The target is an IrrE N-terminal-like domain-containing protein from Eubacteriales, possibly a single domain of it: MVETEELESILTKCCIIKKYAPLPAPVLGYYNYDGDYYIILINEHIKNDTRLYRAVLAEEIGHYMTTIGDITPRRYMCDSERIMLDKKELHALRWATEFLMPTKNLIKTIRDRNVSSYEELADIFLVPEDFLMQKFNFMAKERPAWKLDDKRSLVLSSLPSIFIYEPVE

The starting design is a 66-residue minibinder: MSVRAFMGLVFPDPGEAERAYQRFLELERRARESGDPDDEMEVLQHLADIVRQSGKKGQIIRKVSN

Backbone model:
């Protein structure tokens, strides 16, 4: 499980300013480069919601990681540039899910534990369930099945359900 | 759970369950005899299609085995 402090250390290493702010209710996080500073705002109402805070902060750092140097405002973009930025939103989420739930660790957890629900997995990694589902979506796009060990496979091509297949014992 | 029991859970119609199970056996035999990863993937894809057809909401089905 990736510690919150490990995630937050990236802010210091990359000189990103993080502040809590009274963002409008549907907005949980915000990332911006103003020409001088990289800034992340986190909705003050979620600062004590550990799982949501972790996921939101990781996604905003993901925007930094996947858009360094991209300062073009969306309001001045053509359709092709806007499509590239929408793909960048997905790249930020991919970065965040891989950081908080590295594929190796997720596979090891599923292999080594009798986890039977998404709630249990989300509990282990301290993330929201929908964040965990996004991780599985990214893994399924990369590969429809993943080896757990020399016998068993985790099958993801059946999302939103997944299953473990064990050939004849 | 066994693959046969799984087919019975997914398909209320016994005829559909038996056809899905016989298809699984055919694919599993082919994969076992060939050792070809593509044949193994076909077994997994058949099972995945059945899970999707089940209409089950997001679940982790911990064990499906022959």
């Amino acid at each position: 499980m990736v510690e919150t402090e490990e995630l937050e250390s990236i802010l210091t290493k990359c000189c990103i300013i993080k502040k809590y702010a009274p963002l409008p209710a549907p907005v949980l996080g915000y990332y911006n480069y103003d020409g001088d500073y990289y800034i992340i705002l986190i909705n003050e109402h979620i600062k004590n919601d550990t799982r949501l805070y972790r996921a939101v902060l990781a996604e905003e750092i993901g925007h930094y990681m996947t858009t360094i140097g991209d300062i073009t405002p969306r309001r001045y973009m053509c359709d092709s540039e806007r499509i590239m930025l929408d793909k960048k939103e997905l790249h930020a989420l991919r970065w965040a899910t891989e950081f908080l739930m590295p594929t190796k660790n997720l596979i090891k957890t599923i292999r080594d534990r009798n986890v039977s629900s998404y709630e249990e997995l989300a509990d282990i990694f301290l993330v929201p369930e929908d964040f965990l589902m996004q991780k599985f979506n990214f893994m399924a796009k990369e590969r429809p099945a993943w080896k757990l060990d020399d016998k068993r496979s985790l099958v993801l091509s059946s999302l939103p359900s997944i299953f473990i297949y064990e050939p004849v014992e | 759970m066994s693959v046969r029991a799984f087919m019975g859970l997914v398909f209320p119609d016994p005829g559909e369950a038996e056809r899905a199970y016989q298809r699984f056996l055919e694919l599993e035999r082919r994969a076992r005899e060939s050792g070809d990863p593509d044949d193994e993937m076909e077994v997994l894809q058949h099972l995945a299609d059945i899970v999707r057809q089940s209409g089950k909401k997001g679940q982790i089905i911990r064990k499906v085995s022959n």

The site on the target centers on a strand running from I162 to E166, with V155, the S157–S161 loop and the V115–Y118 stretch nearby. The binder lays its third helix across this surface and pairs a short C-terminal strand with the target's strand. Below, residues numbered up to 66 are the binder's, and those above 100 are the target's. The structures are computed, as is every verdict on binding drawn from their interfaces, so nothing here is measured.

The first step, A48L, is predicted to bind far more weakly than the starting design. A48 sits in the third helix, against target S157, S158 and F163. With leucine there, the binder has no reliable placement on the target. The likely reason is that the helix lies too close to the surface to fit much more than a methyl group.

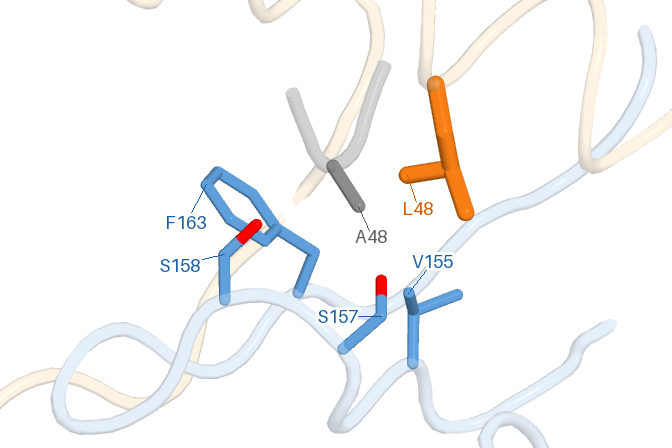
A48L beside target V155, S157, S158 and F163, with the old side chain in gray, the new one in orange and the target's residues in blue. Dashes in these pictures mark polar contacts in a single prediction; only those that persist from model to model count as bonds in the text.

Q59F leaves predicted binding about the same. In the loop before the binder's strand, Q59 makes backbone hydrogen bonds with target S161 and I162. Phenylalanine instead rests against V115, S116, L121 and I162, while other contacts lapse, including the hydrogen bond from Q45 to S157. The gains and losses may cancel, and the mutation is not kept.

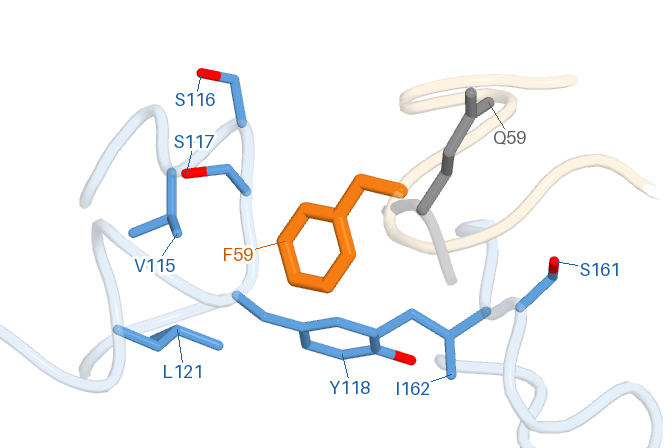
Q59F with target V115–Y118, L121, S161 and I162.

The calculation strongly disfavors G58N+Q59D. G58 only grazes target Y118, P160 and S161, Q59 supplies the backbone bonds just described, and the variant finds no dependable binding position. Losing glycine's flexibility could distort the loop, or aspartate could be poorly accommodated, but this pair cannot separate the two.

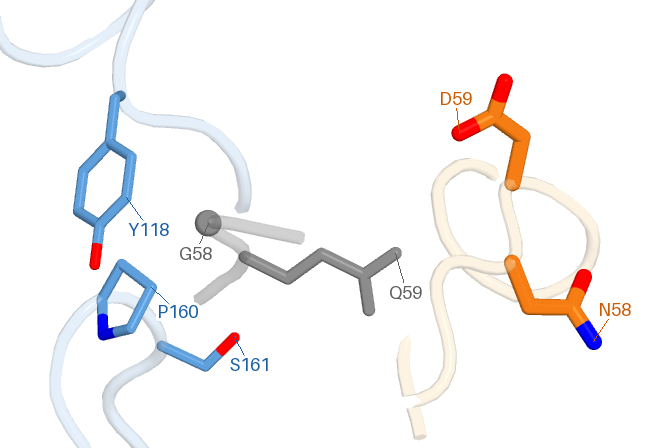
G58N+Q59D laid onto the earlier design's pose, with target Y118, P160 and S161.

E28R+L47E is predicted to bind much more weakly. E28, in the second helix, lies at the fringe of target Y165 and V168, while L47, in the third, touches the rings of F163 and Y165. The variant's placement is uncertain. A carboxylate against those rings would plausibly be costly to strip of water, although the charge reversal at 28 may also contribute.

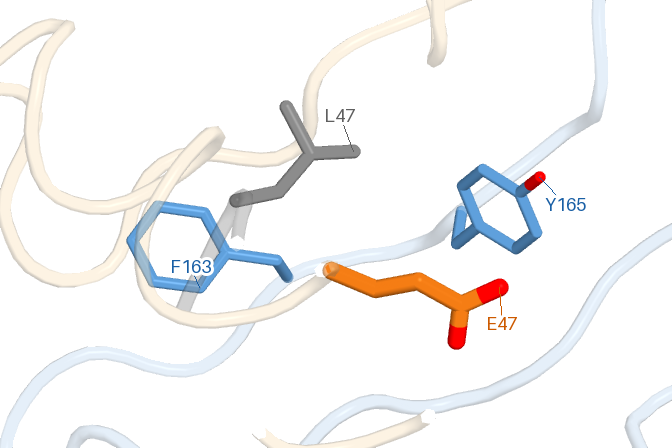
L47E with target F163 and Y165.

With R62S, the prediction hardly moves. R62, on the binder's strand, touches and hydrogen bonds to target N114, but also brings its positive charge close to R152. Serine removes both the bond and the possible repulsion, and only brushes N114 and I164. Arginine appears to offer little net benefit, though the starting design remains the best so far.

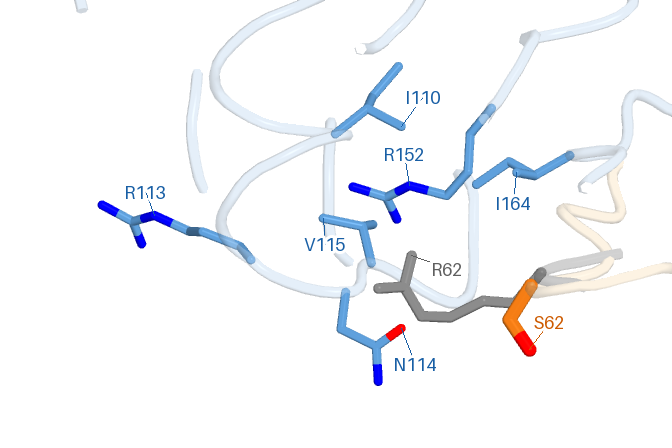
R62S with target I110, R113, N114, V115, R152 and I164.

L44F is disfavored by the calculation. From the third helix, L44 fits against target V155 and Y165, and the phenylalanine variant cannot be placed with confidence. Both side chains are hydrophobic, so the cost probably comes from shape: a flat, rigid ring may not fit the space that leucine fills.

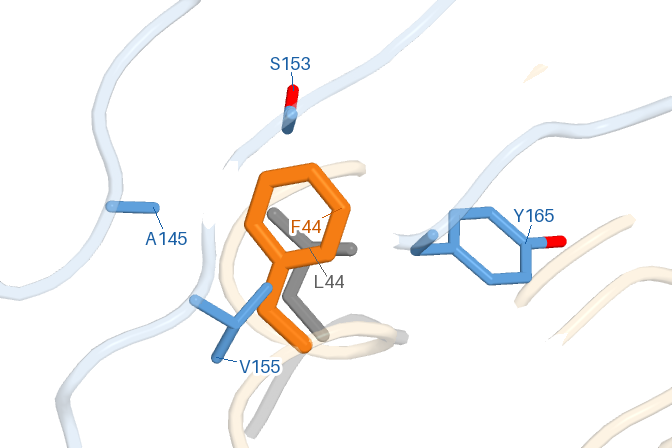
L44F with target A145, S153, V155 and Y165.

For A48I, predicted binding is far weaker. Alanine's close approach to target S157, S158 and F163 again gives way to an unresolved arrangement. Leucine and isoleucine branch at different points yet fare alike, which suggests that size is the limit here.

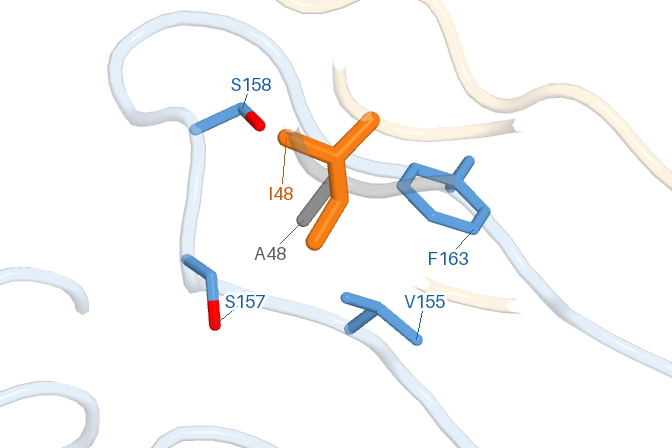
A48I with target V155, S157, S158 and F163.

V43L+R62M is predicted to bind more tightly and becomes the best design so far. Leucine at 43, in the third helix, keeps valine's contact with target Y165. M62 gives up arginine's bond to N114, packs against F163 and forms a backbone hydrogen bond with I164, while I61 gains contact with S116. Since R62S changed little, removing the charge is unlikely to be the whole explanation. Added hydrophobic packing may help, but neither mutation can be credited alone.

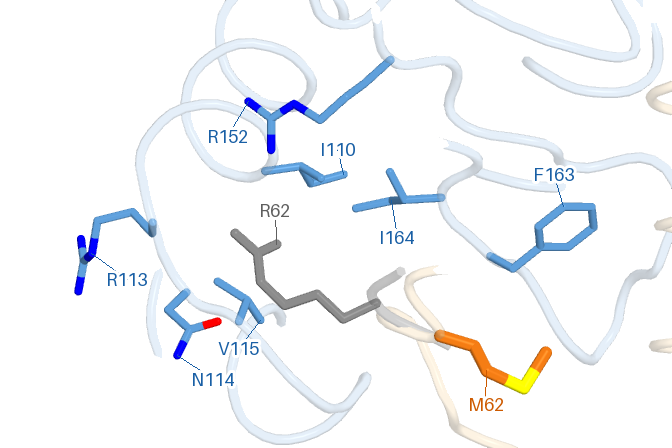
R62M with target I110, R113, N114, V115, R152, F163 and I164.

Built on that design, L43M+I61S is predicted to bind more weakly. Methionine at 43 still meets target Y165. On the strand, I61 lies against V115, S116 and I164, whereas serine keeps only S116 and hydrogen bonds to its backbone. The new polar bond probably fails to repay the lost nonpolar contact, though M43 may share the cost.

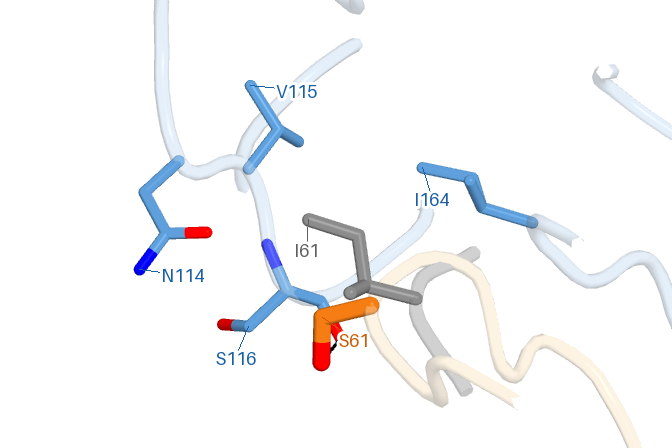
I61S with target N114, V115, S116 and I164.

The calculation strongly favors K63L, which joins V43L+R62M in the best design so far. K63 forms a salt bridge with target E166 in the starting design, but by this stage it makes only glancing contact with I164 and E166. Leucine packs against F163, and its backbone hydrogen bonds to both I164 and E166.

The neighbors adjust as well. I60 gains a backbone bond with S116 and contact with I164, and E28 gains a hydrogen bond to Y165. Meanwhile, I61 loses its packing on S116 and I164, and M62 loses its backbone bond to I164. A reasonable inference is that a hydrophobic side chain on F163 seats the binder's strand in a better alignment with the target's.

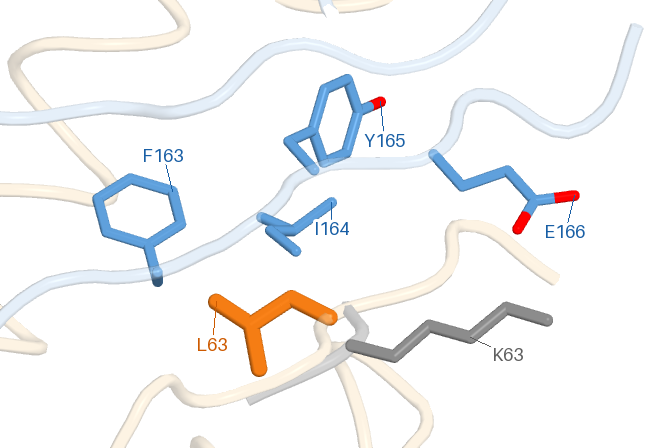
K63L with target F163, I164, Y165 and E166.

Predicted binding weakens with F24L. F24 reaches from the second helix to target Y165, which the smaller leucine scarcely contacts. L44 also loses V155, and V64 loses E166. The aromatic ring seems to help both by covering the tyrosine and by supporting the packing around it.

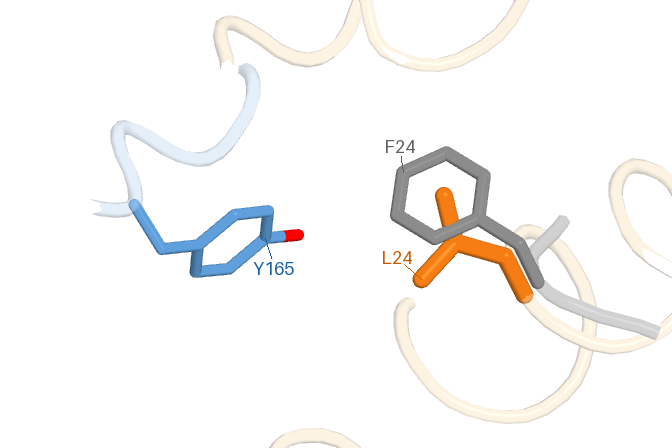
F24L with target Y165.

E40V+S65G makes little difference to the calculation and is set aside. E40 sits at the edge of target K147 and S153, and valine makes no consistent contact. Near the C-terminus, glycine loses serine's packing against Y165, P167 and V168 but keeps the backbone bond with E166. M62 gains contact with E166, while the E28–Y165 bond and the V64–E166 contact disappear. Position 65 may matter mainly for its backbone.

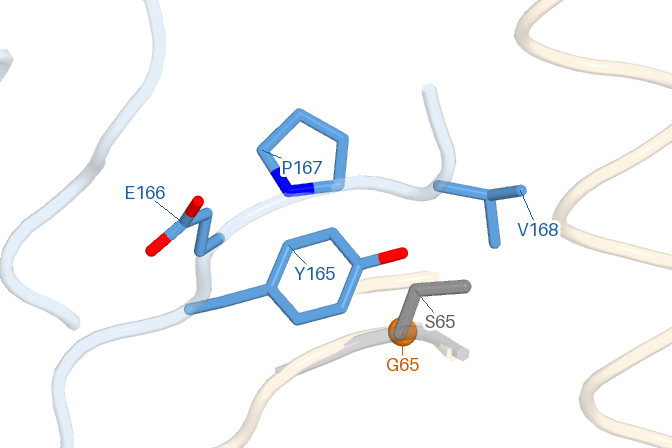
S65G with target Y165, E166, P167 and V168.

L44H+L63I is disfavored by the calculation. Isoleucine at 63 preserves the contact with target F163 and the backbone bonds to I164 and E166, whereas histidine at 44 retains V155 but loses Y165. Elsewhere, I60 and M62 gain contacts while M41, I61 and V64 lose some. The more polar ring at 44 is the likelier cause, consistent with the poor fit of phenylalanine there, but it is not tested alone.

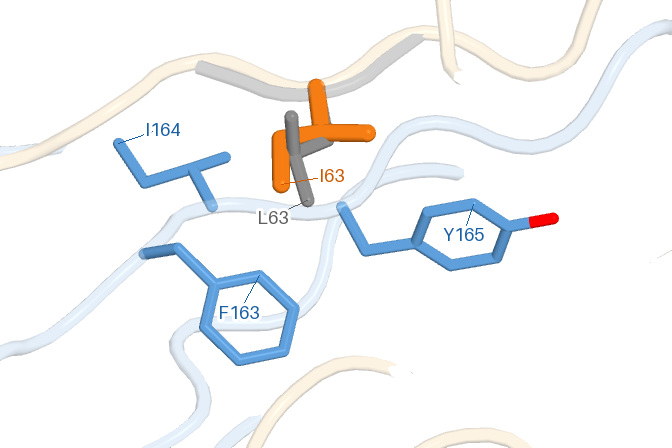
L63I with target F163, I164 and Y165.

L44P+Q59T is predicted to bind far more weakly. L44 bridges target V155 and Y165, while Q59 now only skims S116–Y118 and I162. No trustworthy pose emerges for the variant. Proline would remove leucine's packing and interrupt the helix's backbone hydrogen bonds, making it the stronger suspect, although threonine cannot be cleared.

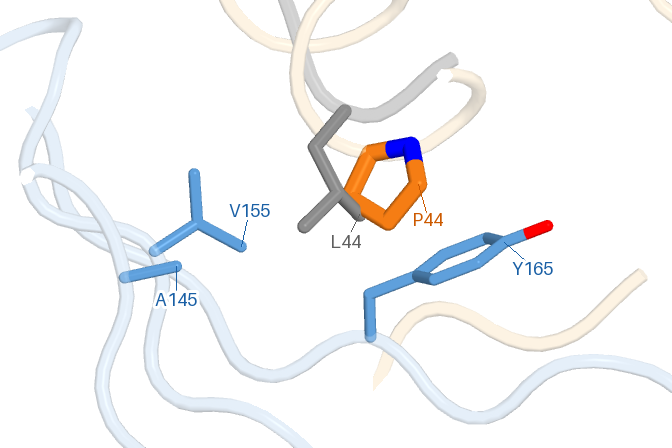
L44P with target A145, V155 and Y165.

E40T+A48M is heavily disfavored by the calculation. E40 has only marginal contact with target K147 and S153, A48 is snug against S157, S158 and F163, and the variant has no settled position. Given the tolerance of valine at 40 and the earlier results at 48, crowding is the probable cause, even with a side chain as flexible as methionine.

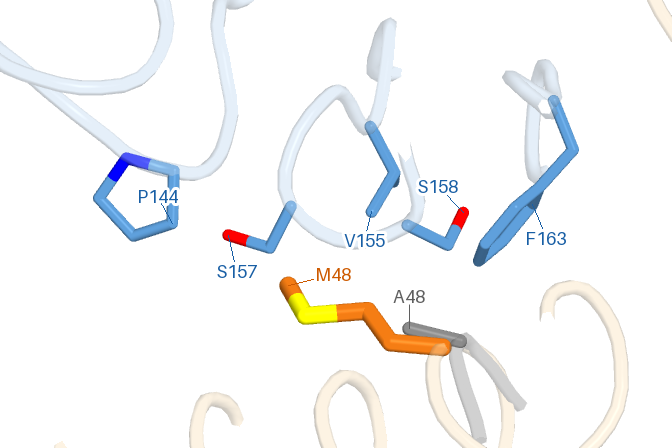
A48M with target P144, V155, S157, S158 and F163.

Q45E+Q59E is predicted to bind about as well as the best design so far and is not adopted. In the third helix, glutamate at 45 keeps the hydrogen bond to target S157, as expected of a similarly sized acceptor. At 59 it stays as peripheral to S116–Y118 and I162 as glutamine. Both positions are probably exposed enough to carry a charge.

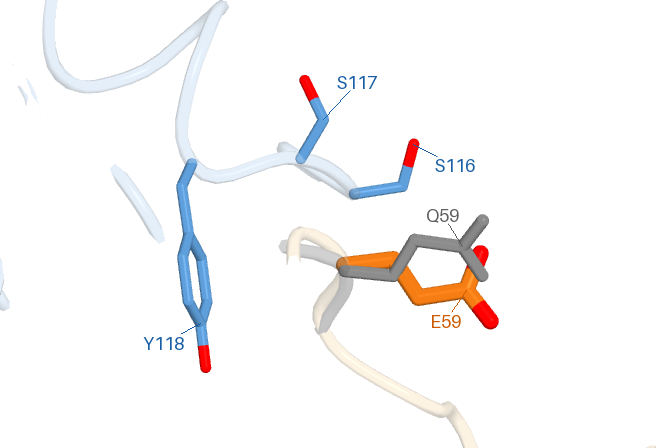
Q59E with target S116, S117 and Y118.

L47G leaves the prediction essentially unchanged and is not carried forward. Leucine's packing against target F163 and Y165 shrinks to a faint contact with F163, while A48 loses F163 and V64 loses E166. New backbone hydrogen bonds from K57 and G58 to the P160–S161 loop may compensate, but the contacts do not fully explain the tolerance. The large loss with E28R+L47E therefore seems to involve more than the removal of leucine.

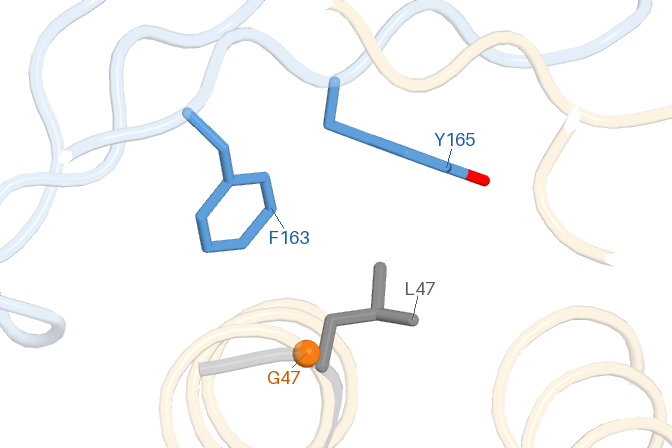
L47G with target F163 and Y165.

I60K is predicted to bind much more weakly. Just before the binder's strand, I60 nestles among target S116, Y118, I162 and I164 and makes a backbone bond with S116. Lysine only grazes S116, S117 and I162. I61 picks up contacts with those three, but the G58–Y118 and E28–Y165 hydrogen bonds and the A48–S158 contact are lost. This largely nonpolar hollow appears to need a hydrophobic anchor, which a charged side chain cannot provide.

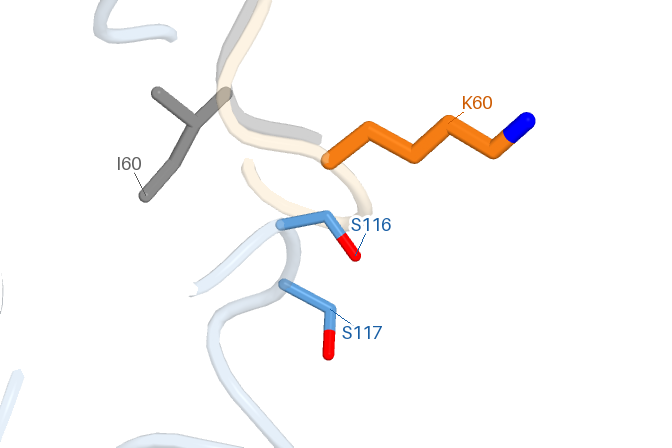
I60K with target S116 and S117, the old binder laid onto the new pose.

K57P is neither favored nor disfavored by the calculation, and it is not kept. Both lysine and proline at this loop position lie against target P160. I60 gains S117 and M62 gains E166, while R52 loses S158. The contact apparently needs no charge, and the loop accepts proline's rigidity.

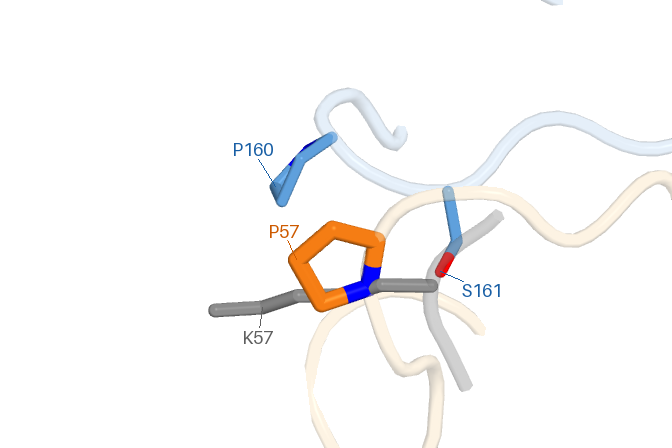
K57P with target P160 and S161.

The best design overall carries V43L+R62M+K63L and is predicted to bind far more tightly than the start, with a confidently modelled interface: MSVRAFMGLVFPDPGEAERAYQRFLELERRARESGDPDDEMELLQHLADIVRQSGKKGQIIMLVSN

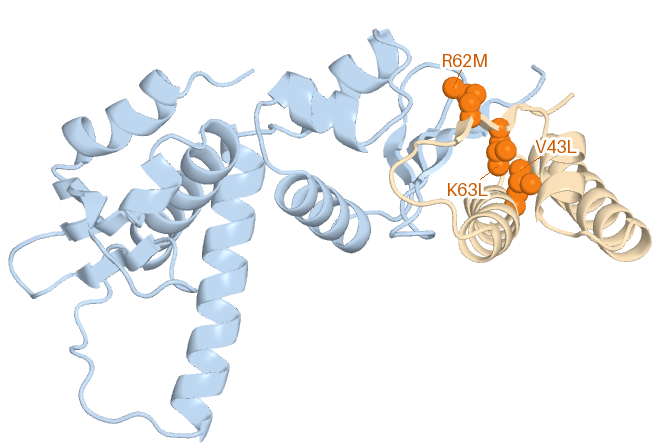
The whole final complex, with the target in pale blue, the binder in pale orange and the side chains that differ from the start as orange spheres.

For this target, the predictions favor a binder strand that pairs with I162, I164 and E166, backed by hydrophobic side chains. L63 on target F163 is the clearest single gain, and I60 anchors the hollow formed by Y118, I162 and I164. Isoleucine at 61 also appears useful, and L43 and M62 are supported as a pair. On the helices, the calculation prefers an aromatic F24 against Y165, leucine at 44 between V155 and Y165, and a small alanine at 48 against S157, S158 and F163.

The predictions argue against enlarging position 48, putting a ring or proline at 44, or placing lysine at 60. Glutamate at 47 and changes to G58 deserve caution, although both are tested only in pairs. Positions 40, 45, 57, 59 and 65 each accept some substitutions with little predicted effect, making them reasonable places to vary while the hydrophobic contacts and strand pairing are preserved.